# Designing a nanobody against a phosphopantetheine-binding protein

The target is a phosphopantetheine-binding protein from *Streptomyces gilvifuscus*, or possibly one domain of it.

Target sequence: VFDSADAATQPGTEAEQLIADIWSEVLDLPGLDIHTNFFALGGHSLLATRIVSRLRAALNTDIPLALIFDNPTIHTMAIALEELLLETVAEPTAADGASIERTPS

Starting nanobody, numbered sequentially along the chain: QVQLVESGGALVQPGGSLRLSCAASGFLSSFYIMRWYRQAPGKEREWVAGMASIFSIISYEDSVKGRFTISRDDARNTVYLQMNSLKPEDTAVYYCNVESRGNYWGQGTQVTVSS

Modelled complex:
């Protein structure tokens, strides 16, 4: 039985889908439920670091490691990620390991 | 390398509408951030609106909320700024900025709101 919006077990947003894909790859587990706690799936700090590293690479954005520890489900992590990006779209991201070229007029 | 070209700037009466376009050529990653800025004569450039290419993340500066709408056409690699209920204080050169494995700026398009 499924809620339409929460389809209980499957990602419903683009952010949830990206996070689910990364978690599945890092944990080697298919078909993840977006409400299941990362640590209940066998997650630990090394795997958390790998997940955040992949998010940072995918989004070219400095994603804090705390994101997964404070938001340990795909669903809650997606919400936190979207909140972080709301702040980011208002300002250019400084070059934290990437070249930034500017051509002010 | 990405090149950006803004267009759509014009002279318009107060209360009018304009749609600005920012067309990107070259390679954009699947994730990018697009921002609109504006600079009025004698003033510092200010952020107006921004969006991420995915996740439906959009934000606006307070003075334009409800009047301006950012949108995009992925097939044409173009982002738009629909500006309604224009006021004289919206007069400025409008610039698009794209962050995508680098930070790119267009040359600007002039918007003038005058009776």
């Amino acid at each position: 039985v499924f809620d339409s919006a929460d389809a209980a077990t499957q990602p419903g947003t683009e952010a949830e889908q990206l996070i689910a894909d990364i978690w599945s790859e890092v944990l080697d587990l298919p078909g993840l439920d977006i409400h299941t706690n990362f640590f209940a799936l066998g997650g630990h700090s090394l795997l958390a670091t790998r997940i955040v590293s992949r998010l940072r690479a995918a989004l070219n954005t400095d994603i804090p490691l705390a994101l997964i520890f404070d938001n340990p489900t795909i669903h809650t992590m997606a919400i936190a990620l979207e909140e972080l990006l709301l702040e980011t779209v208002a300002e250019p991201t400084a070059a934290d390991g990437a070249s930034i070229e500017r051509t002010p007029s | 390398q990405v090149q950006l070209v803004e267009s759509g700037g014009a002279l318009v009466q107060p209360g009018g509408s304009l749609r600005l376009s920012c067309a990107a050529s070259g390679f954009l990653s699947s994730f990018y951030i697009m921002r609109w800025y504006r600079q009025a004569p004698g003033k510092e450039r200010e952020w107006v609106a921004g969006m991420a290419s995915i996740f439906s993340i959009i934000s606006y500066e307070d003075s334009v909320k409800g009047r301006f709408t950012i949108s995009r056409d992925d097939a044409r690699n173009t982002v738009y700024l629909q500006m309604n209920s224009l006021k004289p204080e919206d007069t400025a050169v409008y610039y698009c900025n794209v962050e995508s494995r680098g930070n790119y700026w267009g040359q600007g398009t002039q918007v003038t709101v005058s009776s």

Every structure and outcome here comes from computational prediction, and none has been measured in an experiment.

## 1. I54→R and F55→H

The first mutant combines I54→R and F55→H in CDR2, and it ranks far worse than the starting design. Originally, binder I54 only grazes target E14, while F55 hydrogen-bonds to E14 through its backbone and rests against target E14, A15, L18, L59, L81 and L85. Polar histidine may suit this leucine-rich patch poorly, but the mutant cannot be placed reliably, and the two effects cannot be separated.

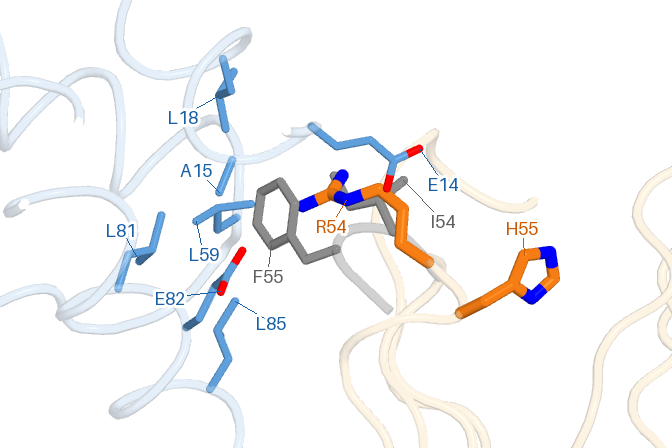
I54→R and F55→H overlaid on the starting pose, with old side chains gray, new ones orange, and target residues, including E14, L18, L59 and L85, blue. Each close-up shows one of several predicted models, with close polar atoms joined by dashes; some don't hold up in repeat predictions, and the text doesn't count them.

## 2. E99→R and S100→D

In CDR3, E99→R with S100→D is predicted to be beneficial, and this mutant becomes the current lead. Binder E99 lies against target T93, whereas R99 forms a salt bridge with target D96 and a hydrogen bond to the backbone of target N60. Binder R35 also gains a salt bridge to D96, and D100 merely brushes N60. A positive charge near the target's aspartate plausibly helps, although neither mutation is tested alone.

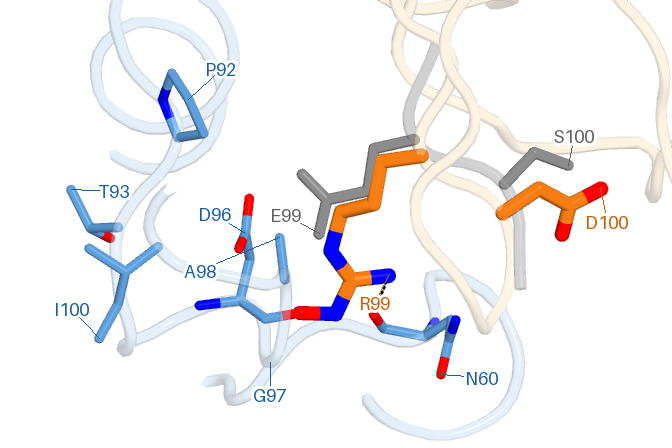
E99→R and S100→D, with target N60, T93 and D96.

## 3. I33→V and R35→K

With I33→V and R35→K in CDR1, predicted binding is weaker than in the current lead. Binder I33 touches target T88 and V89, but the smaller valine reaches only V89. Binder R35 hydrogen-bonds to both residues' backbones and pairs with target D96; of these polar links, lysine keeps only the one to T88. Both mutations look conservative, yet each thins the contact with this end of the target helix.

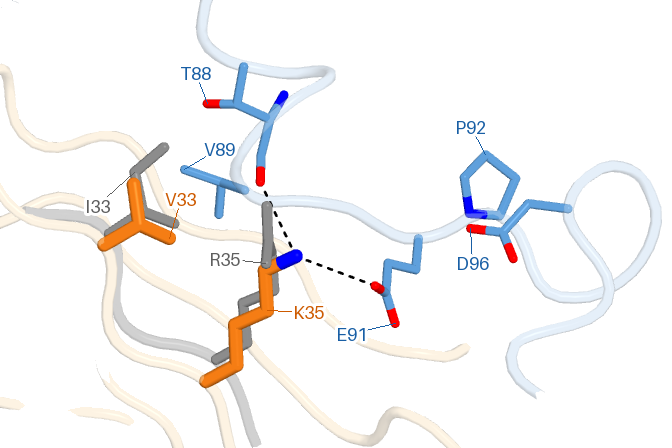
I33→V and R35→K beside target T88, V89 and D96.

## 4. G50→S and R99→L

Pairing G50→S in CDR2 with R99→L has a large negative predicted effect. No dependable pose emerges, so only the old contacts offer clues. Leucine cannot reproduce arginine's salt bridge to target D96 or donate a side-chain hydrogen bond to target N60. Serine adds bulk where binder G50 lies close to target V89. Either could contribute.

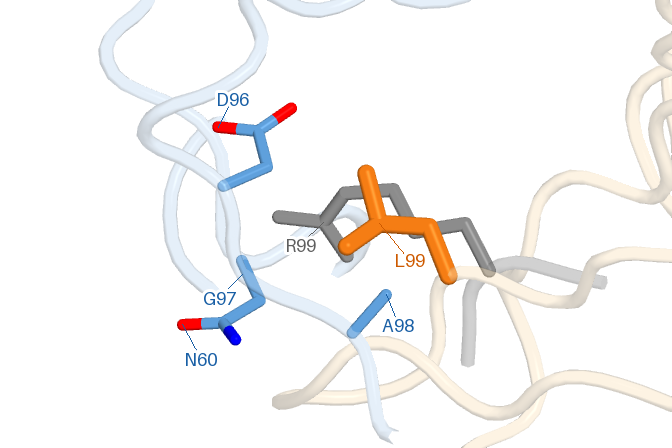
R99→L, shown with target N60 and D96.

## 5. F31→G and R101→Y

The mutant carrying F31→G in CDR1 and R101→Y in CDR3 ranks worse. Glycine removes the ring that sits against target L59 and L85, leaving only glancing contacts. Binder Y101 settles against target N60, D100 hydrogen-bonds to it, and CDR2 gains some packing. These additions may be too little to replace a phenylalanine nestled between leucines.

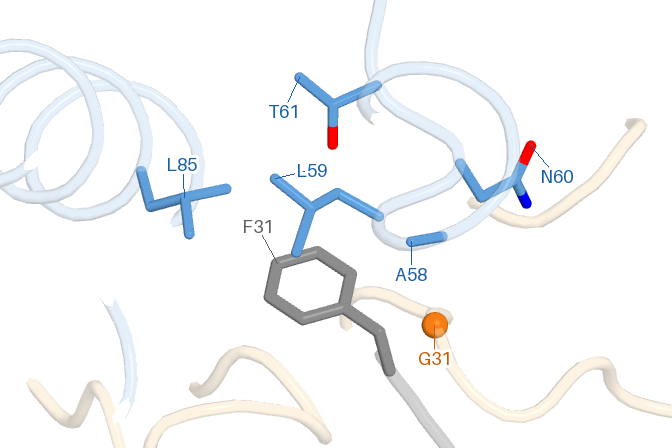
F31→G near target A58, L59, N60 and L85.

## 6. I54→R

With I54→R alone, the nanobody is predicted to bind more tightly. Where isoleucine hardly reaches target E14, arginine lies along it and forms a salt bridge, a likely source of the gain. Binder R99 also adds a hydrogen bond to target T61. The current lead now carries R54, R99 and D100. This result points to F55→H as the problem in mutant 1, though that mutant has a different CDR3.

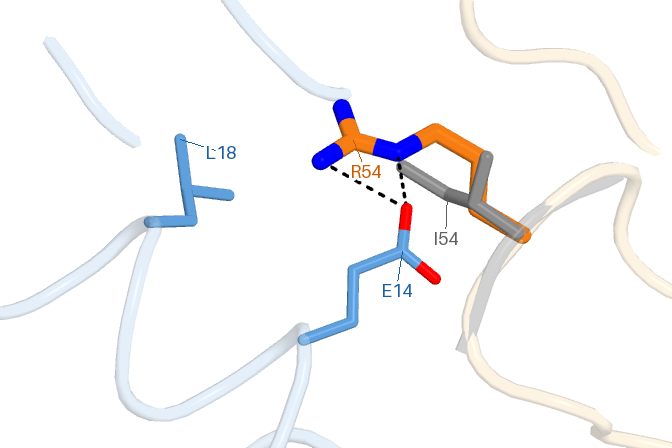
I54→R with target E14 and L18.

## 7. N97→P

N97→P, at the base of CDR3, is predicted to be deleterious relative to the new lead. Asparagine makes marginal contact with target T93, and proline makes no lasting contact. Elsewhere, the backbone of binder F55 loses its hydrogen bond to target E14. The local contacts explain little; proline may distort the strand supporting the loop.

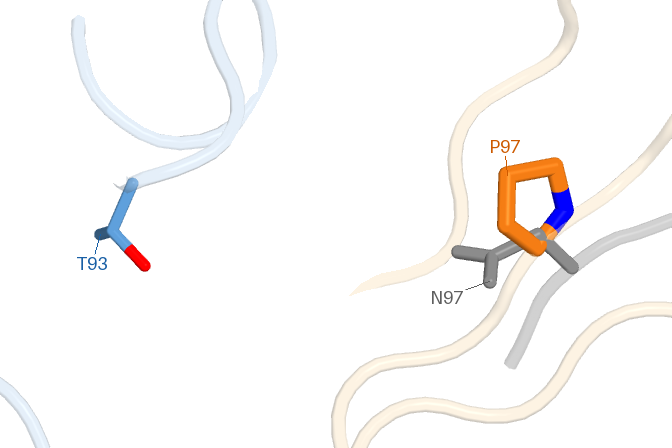
N97→P and target T93.

## 8. A52→F and S59→Y

Introducing A52→F and S59→Y into CDR2 makes predicted binding much weaker. Both original residues only skim the target near V89. The new F52 meets target L59 and L85, and Y59 meets target L86. However, binder F31 loses L85, I57 loses V89, and R99 loses its bond to target N60. The added rings seem to displace existing interactions.

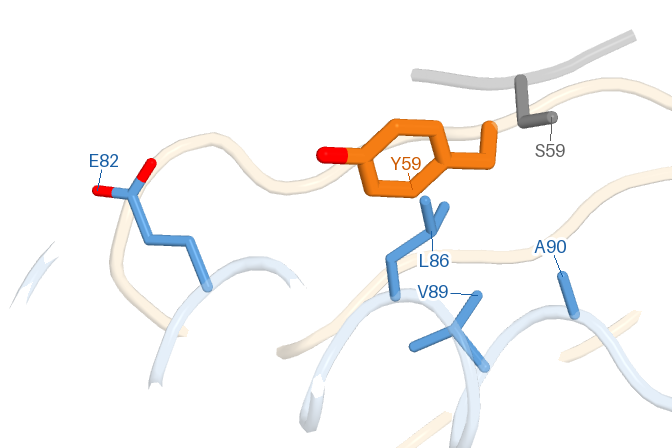
S59→Y alongside target E82, L86, V89 and A90.

## 9. F31→I and N103→Y

Together, F31→I and the CDR3 mutation N103→Y rank far worse. Binder I31 contacts target L18 and L59 instead of L59 and L85, and Y103 loses asparagine's faint contact with target T93 and D96. The nanobody shifts, giving up hydrogen bonds to target E14 and T61 and the packing of binder I57 against target V89. A branched side chain may fit poorly in the ring's place, but Y103 could share responsibility.

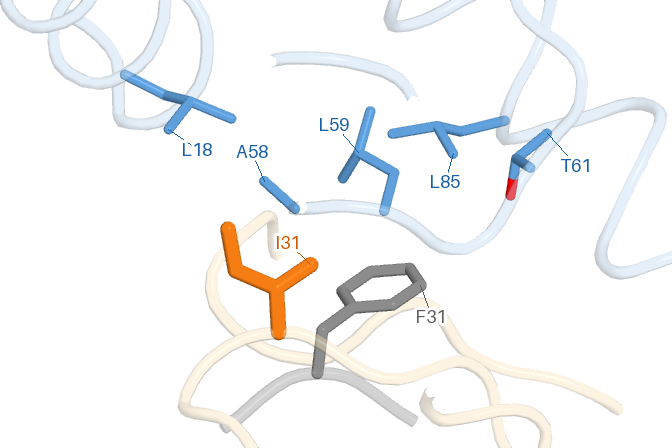
F31→I among target L18, L59 and L85.

## 10. I57→V

I57→V in CDR2 is predicted to be neutral, so the current lead keeps isoleucine. Valine gives up target E82 but retains the hydrophobic helix face of L85, L86 and V89, which appears to be what matters. The salt bridge between binder R35 and target D96 also disappears, suggesting that it is dispensable here.

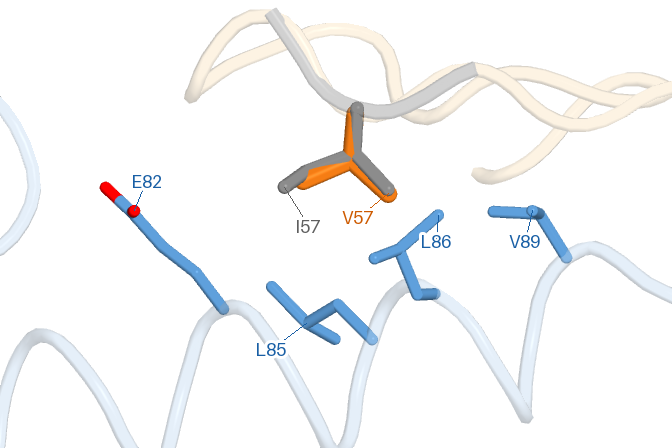
I57→V facing target E82, L85, L86 and V89.

## 11. R54→L and R99→E

The predicted effect of R54→L with R99→E is strongly negative. Leucine cannot form the salt bridge to target E14. Binder E99 hydrogen-bonds to target T93 in place of arginine's contacts with N60, T61 and D96, and binder R35 no longer pairs with D96. Removing positive charge near both acidic sites is a plausible cause, consistent with mutants 2 and 6.

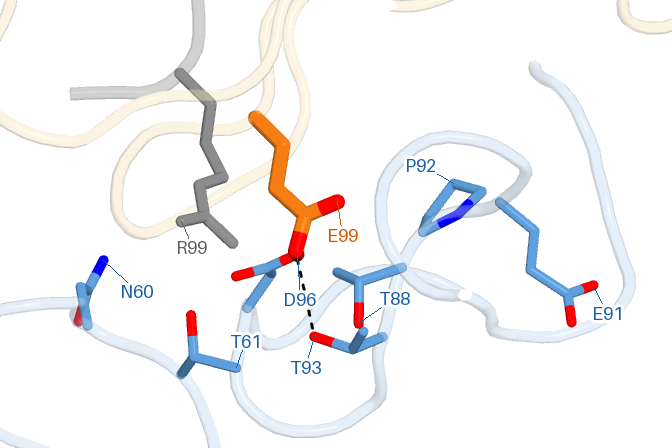
R99→E with target N60, T61, T93 and D96.

## 12. F31→V

The single mutant F31→V is predicted to bind much more weakly. Valine keeps target L59 but falls short of L85. As in mutant 9, binder F55 loses its hydrogen bond to target E14, and I57 loses target V89. A new contact between binder E44 and target I100 does not compensate. This mutant isolates position 31 and suggests that its ring also helps seat CDR2.

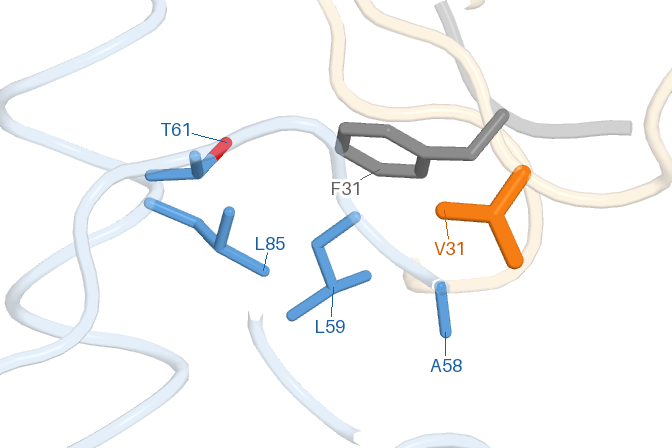
F31→V next to target L59 and L85.

## 13. R35→F

R35→F is predicted to be strongly deleterious. The ring lies against target V89 and P92 but cannot supply arginine's hydrogen bonds to the T88 and V89 backbone, or its salt bridge to D96. Binder R99 also loses its bonds to target N60 and T61. Since mutant 10 tolerates losing the salt bridge, the hydrogen bonds probably matter more. Carbonyls at a helix end often lack partners, and arginine can serve several at once.

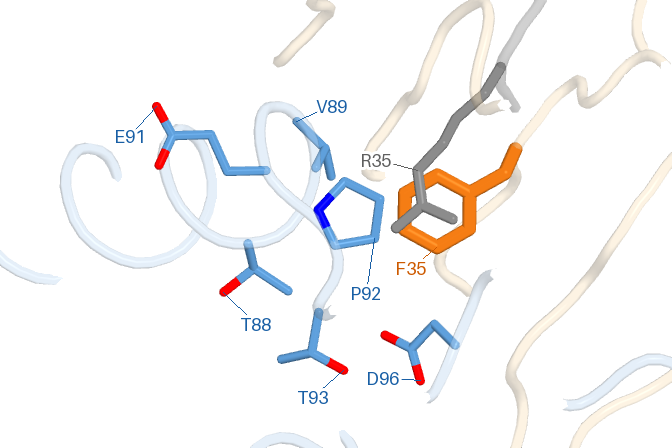
R35→F near target T88, V89, P92 and D96.

## 14. F55→M

After F55→M, predicted binding is essentially unchanged, and the current lead retains phenylalanine. Methionine preserves the backbone hydrogen bond to target E14 and the packing against E14, A15 and L18, while releasing L59 and L85. A flexible hydrophobic side chain apparently suffices here.

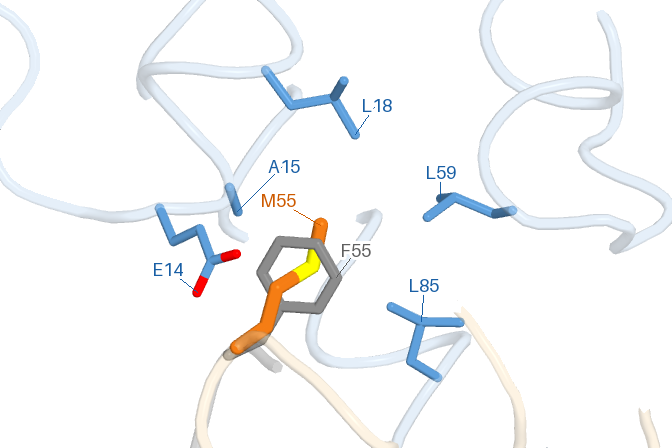
F55→M with target E14, A15, L18, L59 and L85.

## 15. G50→M and I57→M

The double mutant with G50→M and I57→M ranks far worse. Binder M50 presses on target V89, which glycine scarcely contacts, while M57 keeps target L85 and L86 but loses E82 and V89. Binder I33 and R35 both let go of target T88, and R35 of D96. Crowding at position 50 would also fit mutant 4, although neither mutant isolates it.

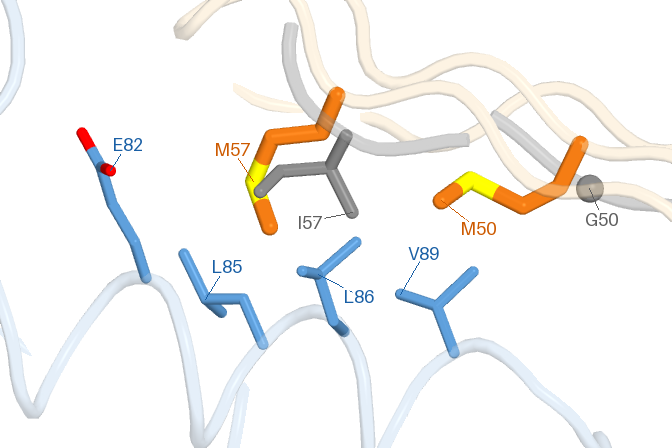
G50→M and I57→M beside target E82, L85, L86 and V89.

## 16. R54→Y and I57→V

Predicted binding is weaker when R54→Y accompanies I57→V. Tyrosine still touches target E14 but forms no salt bridge, and valine again loses target E82. Because I57→V alone is neutral, the missing charge at position 54 is the likelier cause, despite a new hydrogen bond from binder W47 to the backbone of target A90.

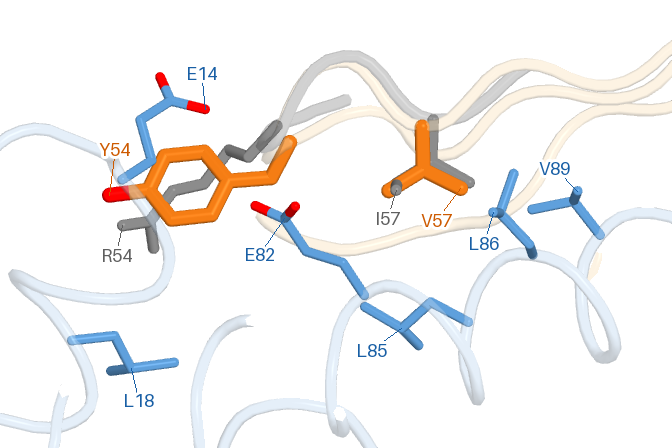
R54→Y and I57→V with target E14, E82, L85 and V89.

## 17. F31→W and F55→M

Combining F31→W with F55→M has a large negative predicted effect. Tryptophan keeps target L59 and L85 and adds a hydrogen bond to the L59 backbone, while methionine behaves as in mutant 14. The neutral result there casts suspicion on tryptophan or on the combination, but the contacts do not explain the drop.

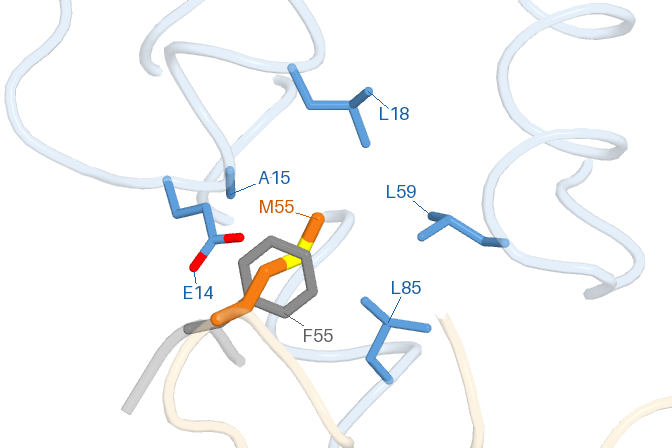
F55→M shown against target E14, A15, L18, L59 and L85.

## The final design and what this target wants

The best design is mutant 6, which carries I54→R, E99→R and S100→D. It ranks far better than the start, and its interface is predicted with moderate confidence.

Final sequence: QVQLVESGGALVQPGGSLRLSCAASGFLSSFYIMRWYRQAPGKEREWVAGMASRFSIISYEDSVKGRFTISRDDARNTVYLQMNSLKPEDTAVYYCNVRDRGNYWGQGTQVTVSS

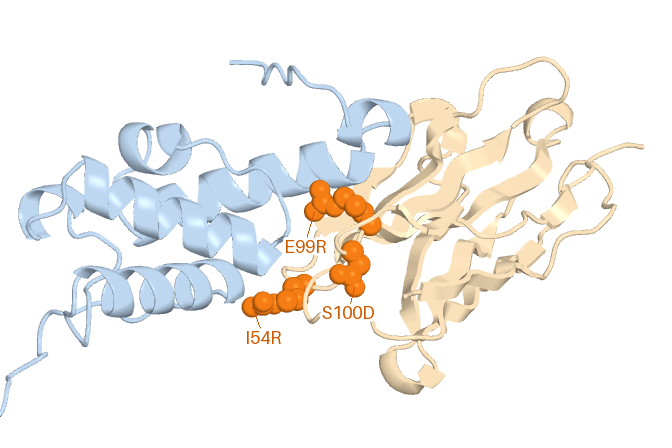
The final complex, with the target pale blue, the binder pale orange, and side chains that differ from the start as orange spheres.

The predictions favor a hydrophobic center on the binder. Phenylalanine at position 31 spans target L59 and L85, and every mutant replacing it ranks worse. Position 55 accepts phenylalanine or methionine against target A15 and L18, and position 57 accepts isoleucine or valine against target L85, L86 and V89. Binder I33 and the framework residues Y37 and W47 cover target T88 to P92, though their individual contributions are untested.

Around this center, the predictions favor arginines: R54 for target E14, R35 for the backbone of target T88 and V89, and R99 for target N60, T61 and D96. They disfavor removing these arginines or placing proline at binder position 97. Less certainly, since the evidence comes from paired mutations, they also disfavor histidine at 55 and added bulk at 50, 52 and 59, where new contacts can come at the expense of established ones.